# Mutating a nanobody against archaeal translation initiation factor 1A

The target is translation initiation factor 1A from Archaea.

Target sequence: MKIRIPKEGEILGEVIGMMGGSRVQVKCSDGKERLCRIPGNIRRFIWVREGDVVVVEPWEIDGDRKGDVKWRYTKVQADWLRRKGYYKD

Starting nanobody, numbered sequentially along the chain: QLQLVESGGGLVQAGGSMRLSCAASGSIDAYADGWHRQAPGKQRELVAAINDDETRYDDSVKGRFTISRDNTKNTVYLQMNSLKVEDTAVYYCARIDVFDPDYDYWGQGTQVTVSS

Modelled complex:
Amino acid sequence: MKIRIPKEGEILGEVIGMMGGSRVQVKCSDGKERLCRIPGNIRRFIWVREGDVVVVEPWEIDGDRKGDVKWRYTKVQADWLRRKGYYKD
Amino acid sequence: QLQLVESGGGLVQAGGSMRLSCAASGSIDAYADGWHRQAPGKQRELVAAINDDETRYDDSVKGRFTISRDNTKNTVYLQMNSLKVEDTAVYYCARIDVFDPDYDYWGQGTQVTVSS
């Protein structure tokens, strides 16, 4: 099983709310909550739901509060990330 | 070069079933697959997705459509049951590289026509 590891500048988080308009609220592993958009290229392949573990790229401006969803993990993948120490929620 | 080729489309009566296939030539290490459809005058929409062993569906097809993957044949399927006239569309398979999601791969599309 090959699992995407967050790139430099990316952070993991859990979706805690669906905000409509292809936006989600994410509680990130740095302790910050971000309103994140789901870009169109990602939306073409995944649906994001509350409770999902996602990769977030904080925005260059207002990045403590805003970001883009870059990927979504399956439950099995998220459990693996926790076990291997890549994700602390 | 990853190439995707759809097959299995055609004409079917409402209430009927049809299975679409998407054969991939080439490989990438980690990917997710999706089936999309585009009806005339409408935007292309994702109807089913598979990532590893997890599947997700649009509400309009949930319970009627099943996405599956046969890794030994490098083929992704869409089983469509209880078809409705509203399911009439060109169906596209697509694959995205999990490690580089700016690279996606699309098939040419296969027409599905559901007659009343």

All structures and changes in binding described here are computed predictions, not measurements.

## Design 1

Would you expect E to L at position 54 and R to T at position 56 to help this binder engage the target? No, they are predicted to hinder it, so the starting sequence remains the working design.

In the binder's CDR2, E54 forms a salt bridge with target R72. Binder R56 forms another with target D52, hydrogen-bonds to the backbone of W47 and lies against W47, R49 and R72. The variant has no reliable bound structure, but losing both charges is a plausible cost.

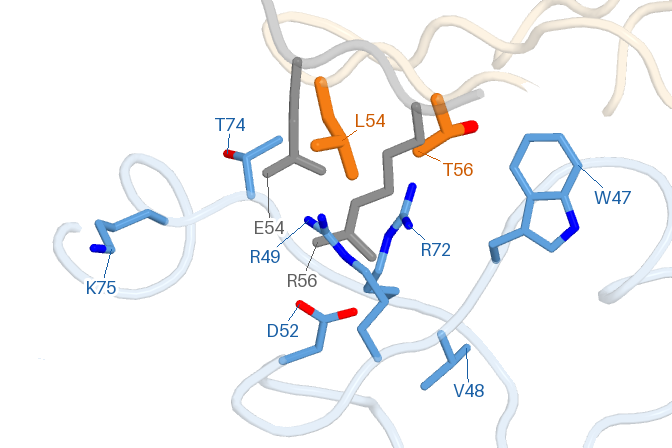
E to L at position 54 and R to T at position 56 (old side chains gray, new orange), near target W47, D52 and R72 (blue). Each close-up shows one of several predicted models, with close polar atoms joined by dashes; only those that persist from model to model count as bonds in the text.

## Design 2

Is binding preserved with V to Y at position 98? No, it is predicted to be reduced.

V98, in the binder's CDR3, touches target R4 and W71, and its backbone hydrogen-bonds to R4. The variant cannot be placed with confidence; tyrosine may be too bulky for this spot.

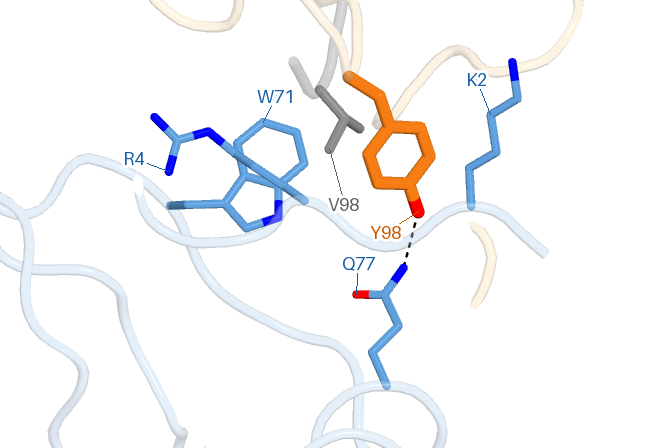
V to Y at position 98, near target R4 and W71.

## Design 3

After E to S at position 54 and Y to Q at position 57, how well does this binder bind? Less well than before, by prediction.

Binder Y57 only grazes target W47 and R49, whereas E54 pairs with target R72. Serine cannot form that salt bridge, making it the likelier cause, although the mutations come together and the new contacts are uncertain.

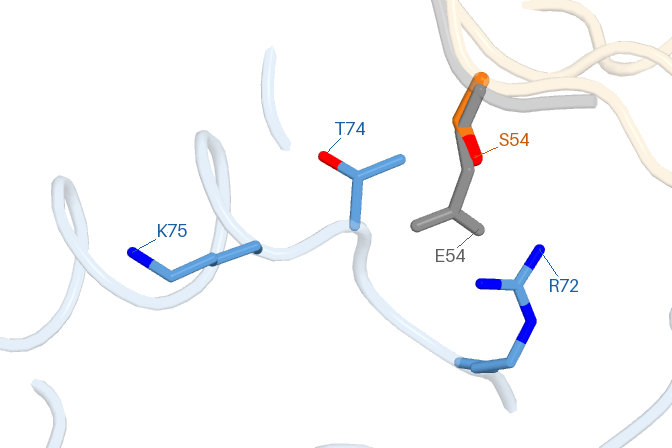
E to S at position 54, near target R72, T74 and K75.

## Design 4

Does binding survive I to L at position 96 and P to I at position 101 intact? No, modelled binding weakens.

In CDR3, I96 rests on target F45 and W71, and P101 on target I42 and W71. Both replacements are hydrophobic, yet no dependable complex emerges. Altered branching or the loss of proline's rigidity might disturb the fit.

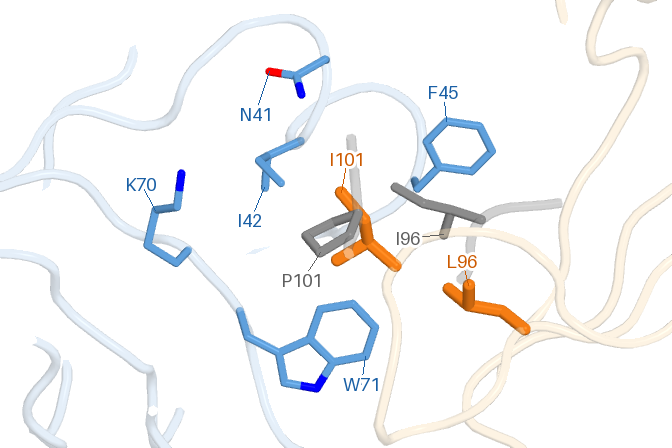
I to L at position 96 and P to I at position 101, near target I42, F45 and W71.

## Design 5

Assume R to Y at position 56 and V to P at position 98 are introduced. Is binding predicted to drop? Yes, it is.

Tyrosine lacks the charge that pairs with target D52, and proline constrains the CDR3 backbone where it hydrogen-bonds to target R4. Either could matter, and the variant's placement is too uncertain to say which.

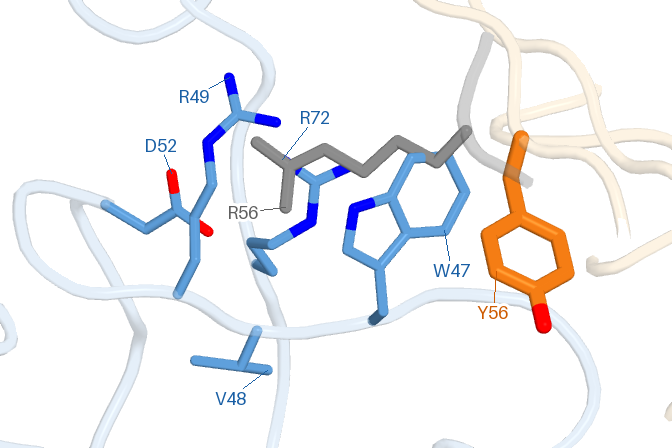
R to Y at position 56, near target W47, R49 and D52.

## Design 6

Should you expect R to I at position 56 and P to V at position 101 to leave binding intact, or change it? The predicted change is for the worse.

Isoleucine cannot reproduce arginine's polar links to target W47 and D52, while valine may loosen CDR3 beside target I42. No trustworthy structure separates these possibilities.

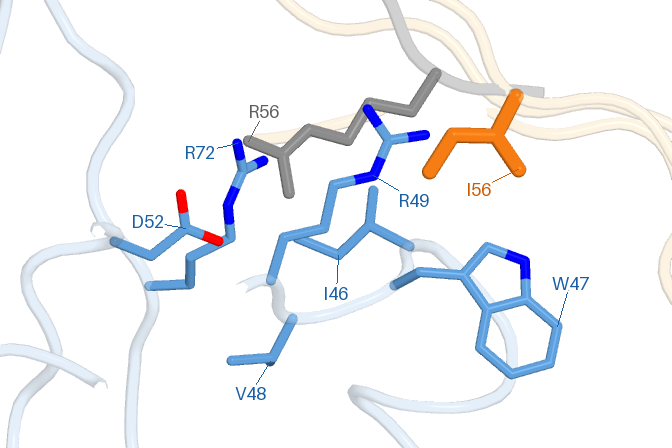
R to I at position 56, near target W47, D52 and R72.

## Design 7

Would you expect D to G at position 52 and Y to D at position 57 to help engagement? Yes, they are predicted to help, and both enter the working design.

Binder D52 only brushes target M1 and Q77, and G52 makes no steady contact. Binder D57, like the tyrosine before it, grazes target W47. The gains appear in CDR1, where A30 and Y31 now meet target M1. This suggests an indirect benefit that cannot be assigned to either mutation alone.

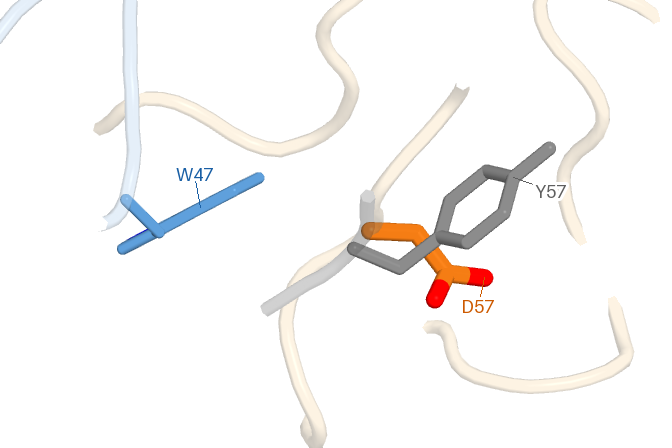
Y to D at position 57, near target W47.

## Design 8

Is binding preserved with E to Y at position 54 and R to Y at position 56? No, predicted binding is greatly reduced.

The variant has no convincing placement. Two aromatic rings offer ample surface, but apparently cannot replace the salt bridges to target R72 and D52.

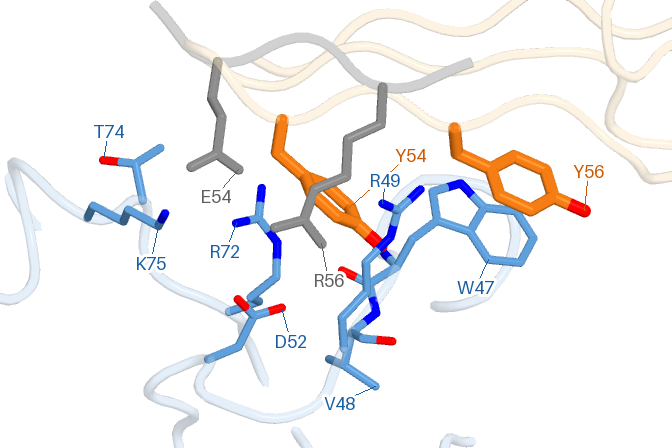
E to Y at position 54 and R to Y at position 56, near target W47, D52 and R72.

## Design 9

After V to W at position 98 and D to W at position 104, how well does this binder bind? It is expected to bind less well.

In the working design, D104 of CDR3 touches target F45 and forms a salt bridge with target R44. Tryptophan removes that charge, and at position 98 it may crowd target R4 and W71. The new contacts remain unresolved.

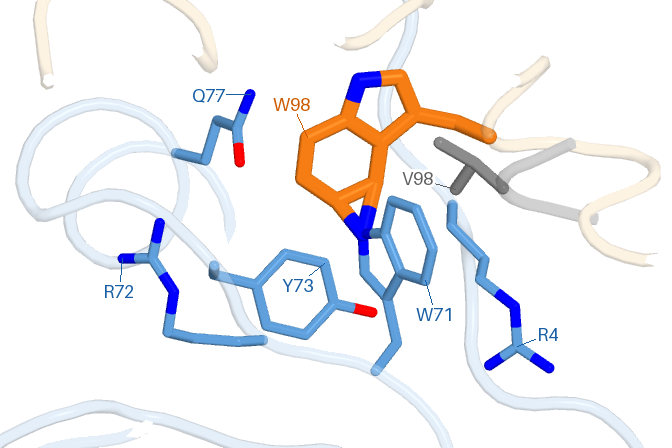
V to W at position 98, near target R4 and W71.

## Design 10

Does binding survive R to Y at position 56 and D to F at position 104 intact? No, computed binding weakens sharply.

Aromatic residues replace the partners of target D52 and R44, and no reliable complex results. Losing two salt bridges while adding rigid rings could explain the drop.

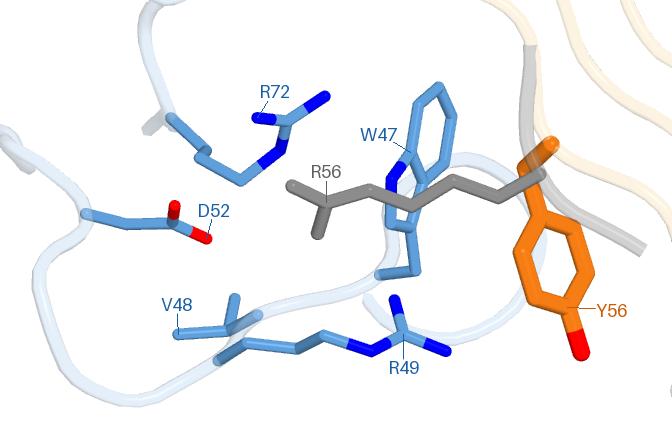
R to Y at position 56, near target W47, D52 and R72.

## Design 11

Assume A to L at position 30 is introduced. Is binding predicted to drop? No, it is predicted to stay about level, and the working design keeps alanine.

This CDR1 position trades contact with target M1 for K2 and I3. Binder W106 gains target R44, while binder Y31 and F99 lose target M1 and K2, respectively. Gains and losses seem to cancel.

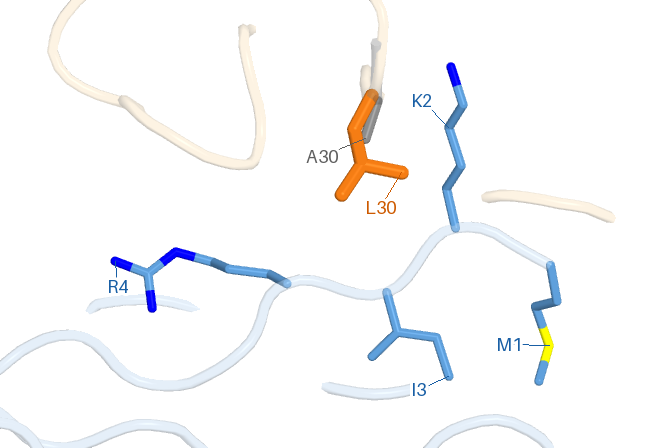
A to L at position 30, near target M1, K2 and I3.

## Design 12

Should you expect F to L at position 99 to leave binding intact, or change it? The predicted change is for the better, and L99 joins the working design.

In CDR3, F99 lies across target K2, I3 and R4. Leucine keeps only R4 of these, but its backbone hydrogen-bonds to target K7. Binder A30 also gains target K2, and binder W106 gains target R44. The smaller side chain may let the target's N-terminal segment settle more comfortably.

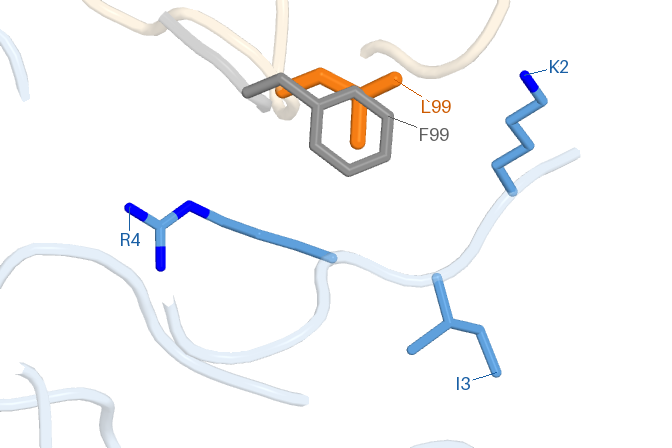
F to L at position 99, near target K2, I3 and R4.

## Design 13

After N to L at position 51 and P to L at position 101, how well does this binder bind? Far better, by prediction, and both mutations are carried forward.

In CDR2, N51 touches only target T74, whereas leucine also reaches W71 and R72. Binder position 101 exchanges target I42 and a backbone hydrogen bond to N41 for contact with W71. Covering this tryptophan with two leucines plausibly outweighs the losses, which include binder D102's hydrogen bond to target N41 and binder D104's salt bridge to target R44. Each leucine's share is unknown.

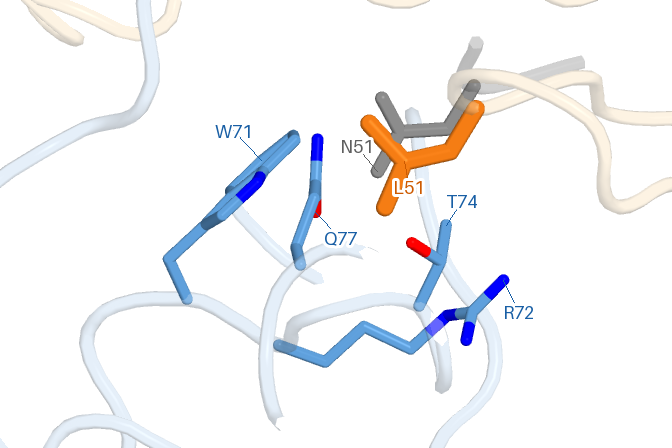
N to L at position 51, near target W71, R72 and T74.

## Design 14

Does binding survive D to S at position 29 and A to R at position 32 intact? No, it is predicted to weaken severely.

In CDR1, D29 lies against target K2, their backbones hydrogen-bonded, and A32 sits on target W71. A long, charged arginine may not fit where alanine does, though serine could also contribute. How the variant would sit is unclear.

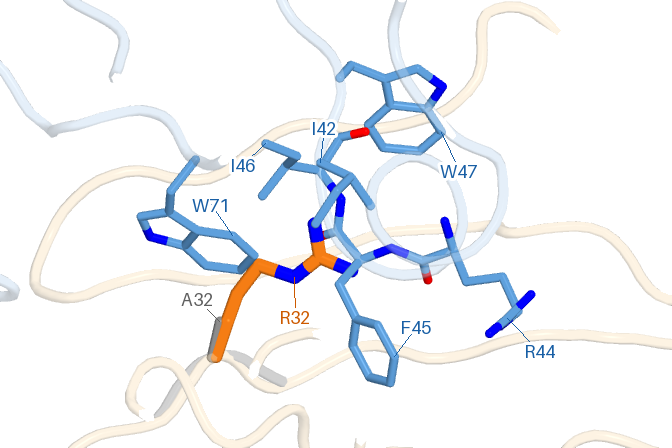
A to R at position 32, overlaid on the working design's pose near target F45, W47 and W71.

## Design 15

Assume D to M at position 58 is introduced. Is binding predicted to drop? Yes, and by a large margin.

Both side chains touch target W47 from CDR2. Elsewhere, binder L46 loses target F45, binder A49 loses target W47, and binder V98 loses its hydrogen bond to target R4, although binder W106 gains target R44 and F45. The local contact does not explain the drop; the scattered changes suggest that the binder shifts.

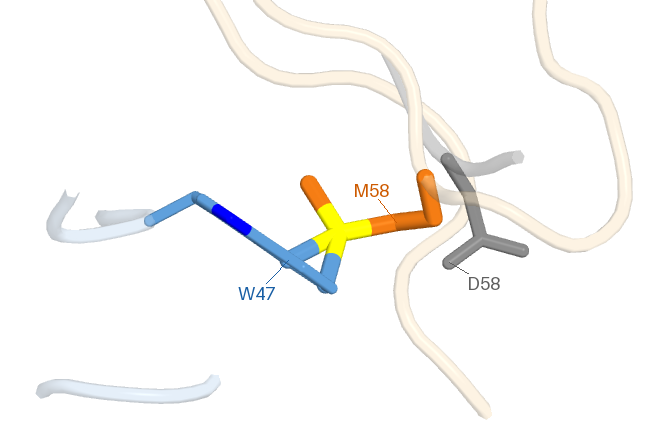
D to M at position 58, near target W47.

## Design 16

Should you expect E to D at position 54 and R to M at position 56 to leave binding intact, or change it? Modelled binding changes for the worse.

Aspartate keeps the salt bridge to target R72 but loses the hydrogen bond that E54 now makes to the backbone of target K75. Methionine still lies along target W47 and R49, but gives up R72, the W47 hydrogen bond and the D52 salt bridge. Reach and polar groups both seem to matter here.

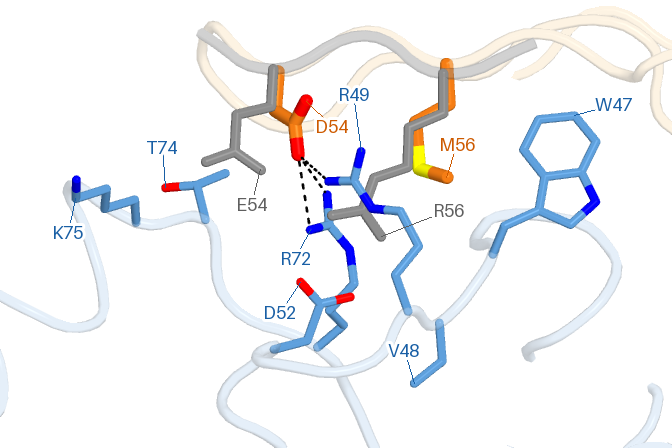
E to D at position 54 and R to M at position 56, near target W47, D52, R72 and K75.

## Design 17

Would you expect A to I at position 30 and L to N at position 51 to help engagement? No, they are predicted to hinder it.

Asparagine hydrogen-bonds to the backbone of target R72 but surrenders leucine's packing against W71, R72 and T74. Binder I30 touches target K2 and I3, as leucine does with little effect in design 11. That points toward position 51 as the cause, without proving it.

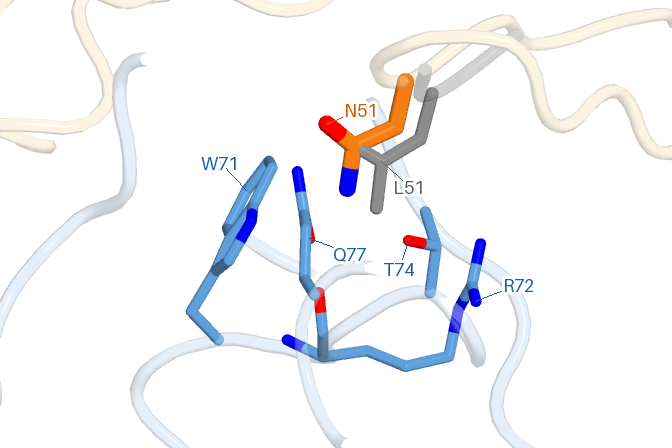
L to N at position 51, near target W71, R72 and T74.

## Design 18

Is binding preserved with D to Y at position 53 and D to M at position 58? No, computed binding is much reduced.

Binder D53 only skims target T74 and V76, and the variant cannot be positioned reliably. Methionine at position 58, beside target W47, is very costly alone in design 15 and could account for this result, leaving tyrosine's effect unknown.

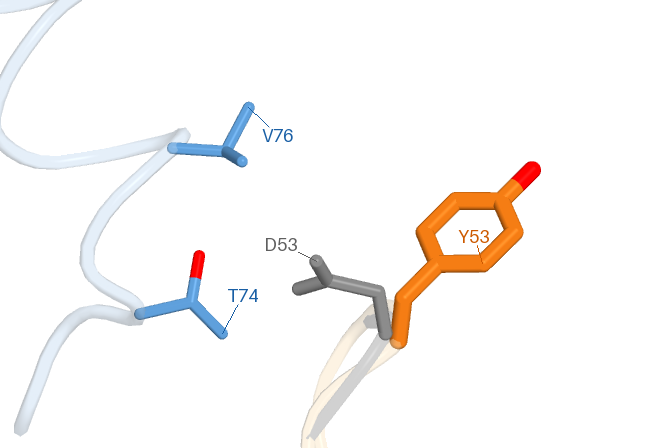
D to Y at position 53, overlaid on the working design's pose near target T74 and V76.

## What this target wants from a binder

Design 13 is the best overall, with predicted binding far better than the start. It carries N to L at position 51, D to G at position 52, Y to D at position 57, F to L at position 99 and P to L at position 101.

Final sequence: QLQLVESGGGLVQAGGSMRLSCAASGSIDAYADGWHRQAPGKQRELVAAILGDETRDDDSVKGRFTISRDNTKNTVYLQMNSLKVEDTAVYYCARIDVLDLDYDYWGQGTQVTVSS

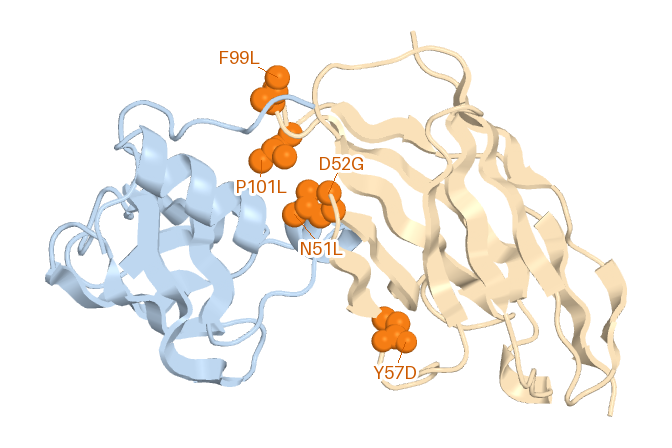
The final complex, with the target pale blue, the binder pale orange and side chains that differ from the start as orange spheres.

The predictions favor aliphatic side chains around target W71, supplied by binder A32, L51, I96, V98 and L101. Nearby, framework H36 and L46 hold target R44, while binder L46, A94, I96 and D104 cover target F45. Binder positions 29 to 31, 98 and 99 meet the target's N-terminal segment, with leucine preferred to phenylalanine at 99.

In CDR2, they favor long, charged side chains: E54 for target R72 and K75, and R56 for target W47 and D52. Every design replacing R56 fares worse, despite its closeness to the target's positive R49 and R72, though each carries a second mutation. Binder G52 and D57 are favored as a pair, and D58 is best kept beside target W47.

The predictions argue against tyrosine at position 98 and methionine at 58. Less directly, paired mutations suggest avoiding tryptophan at 98, arginine at 32, and aromatic replacements for the charged residues at 54, 56 and 104.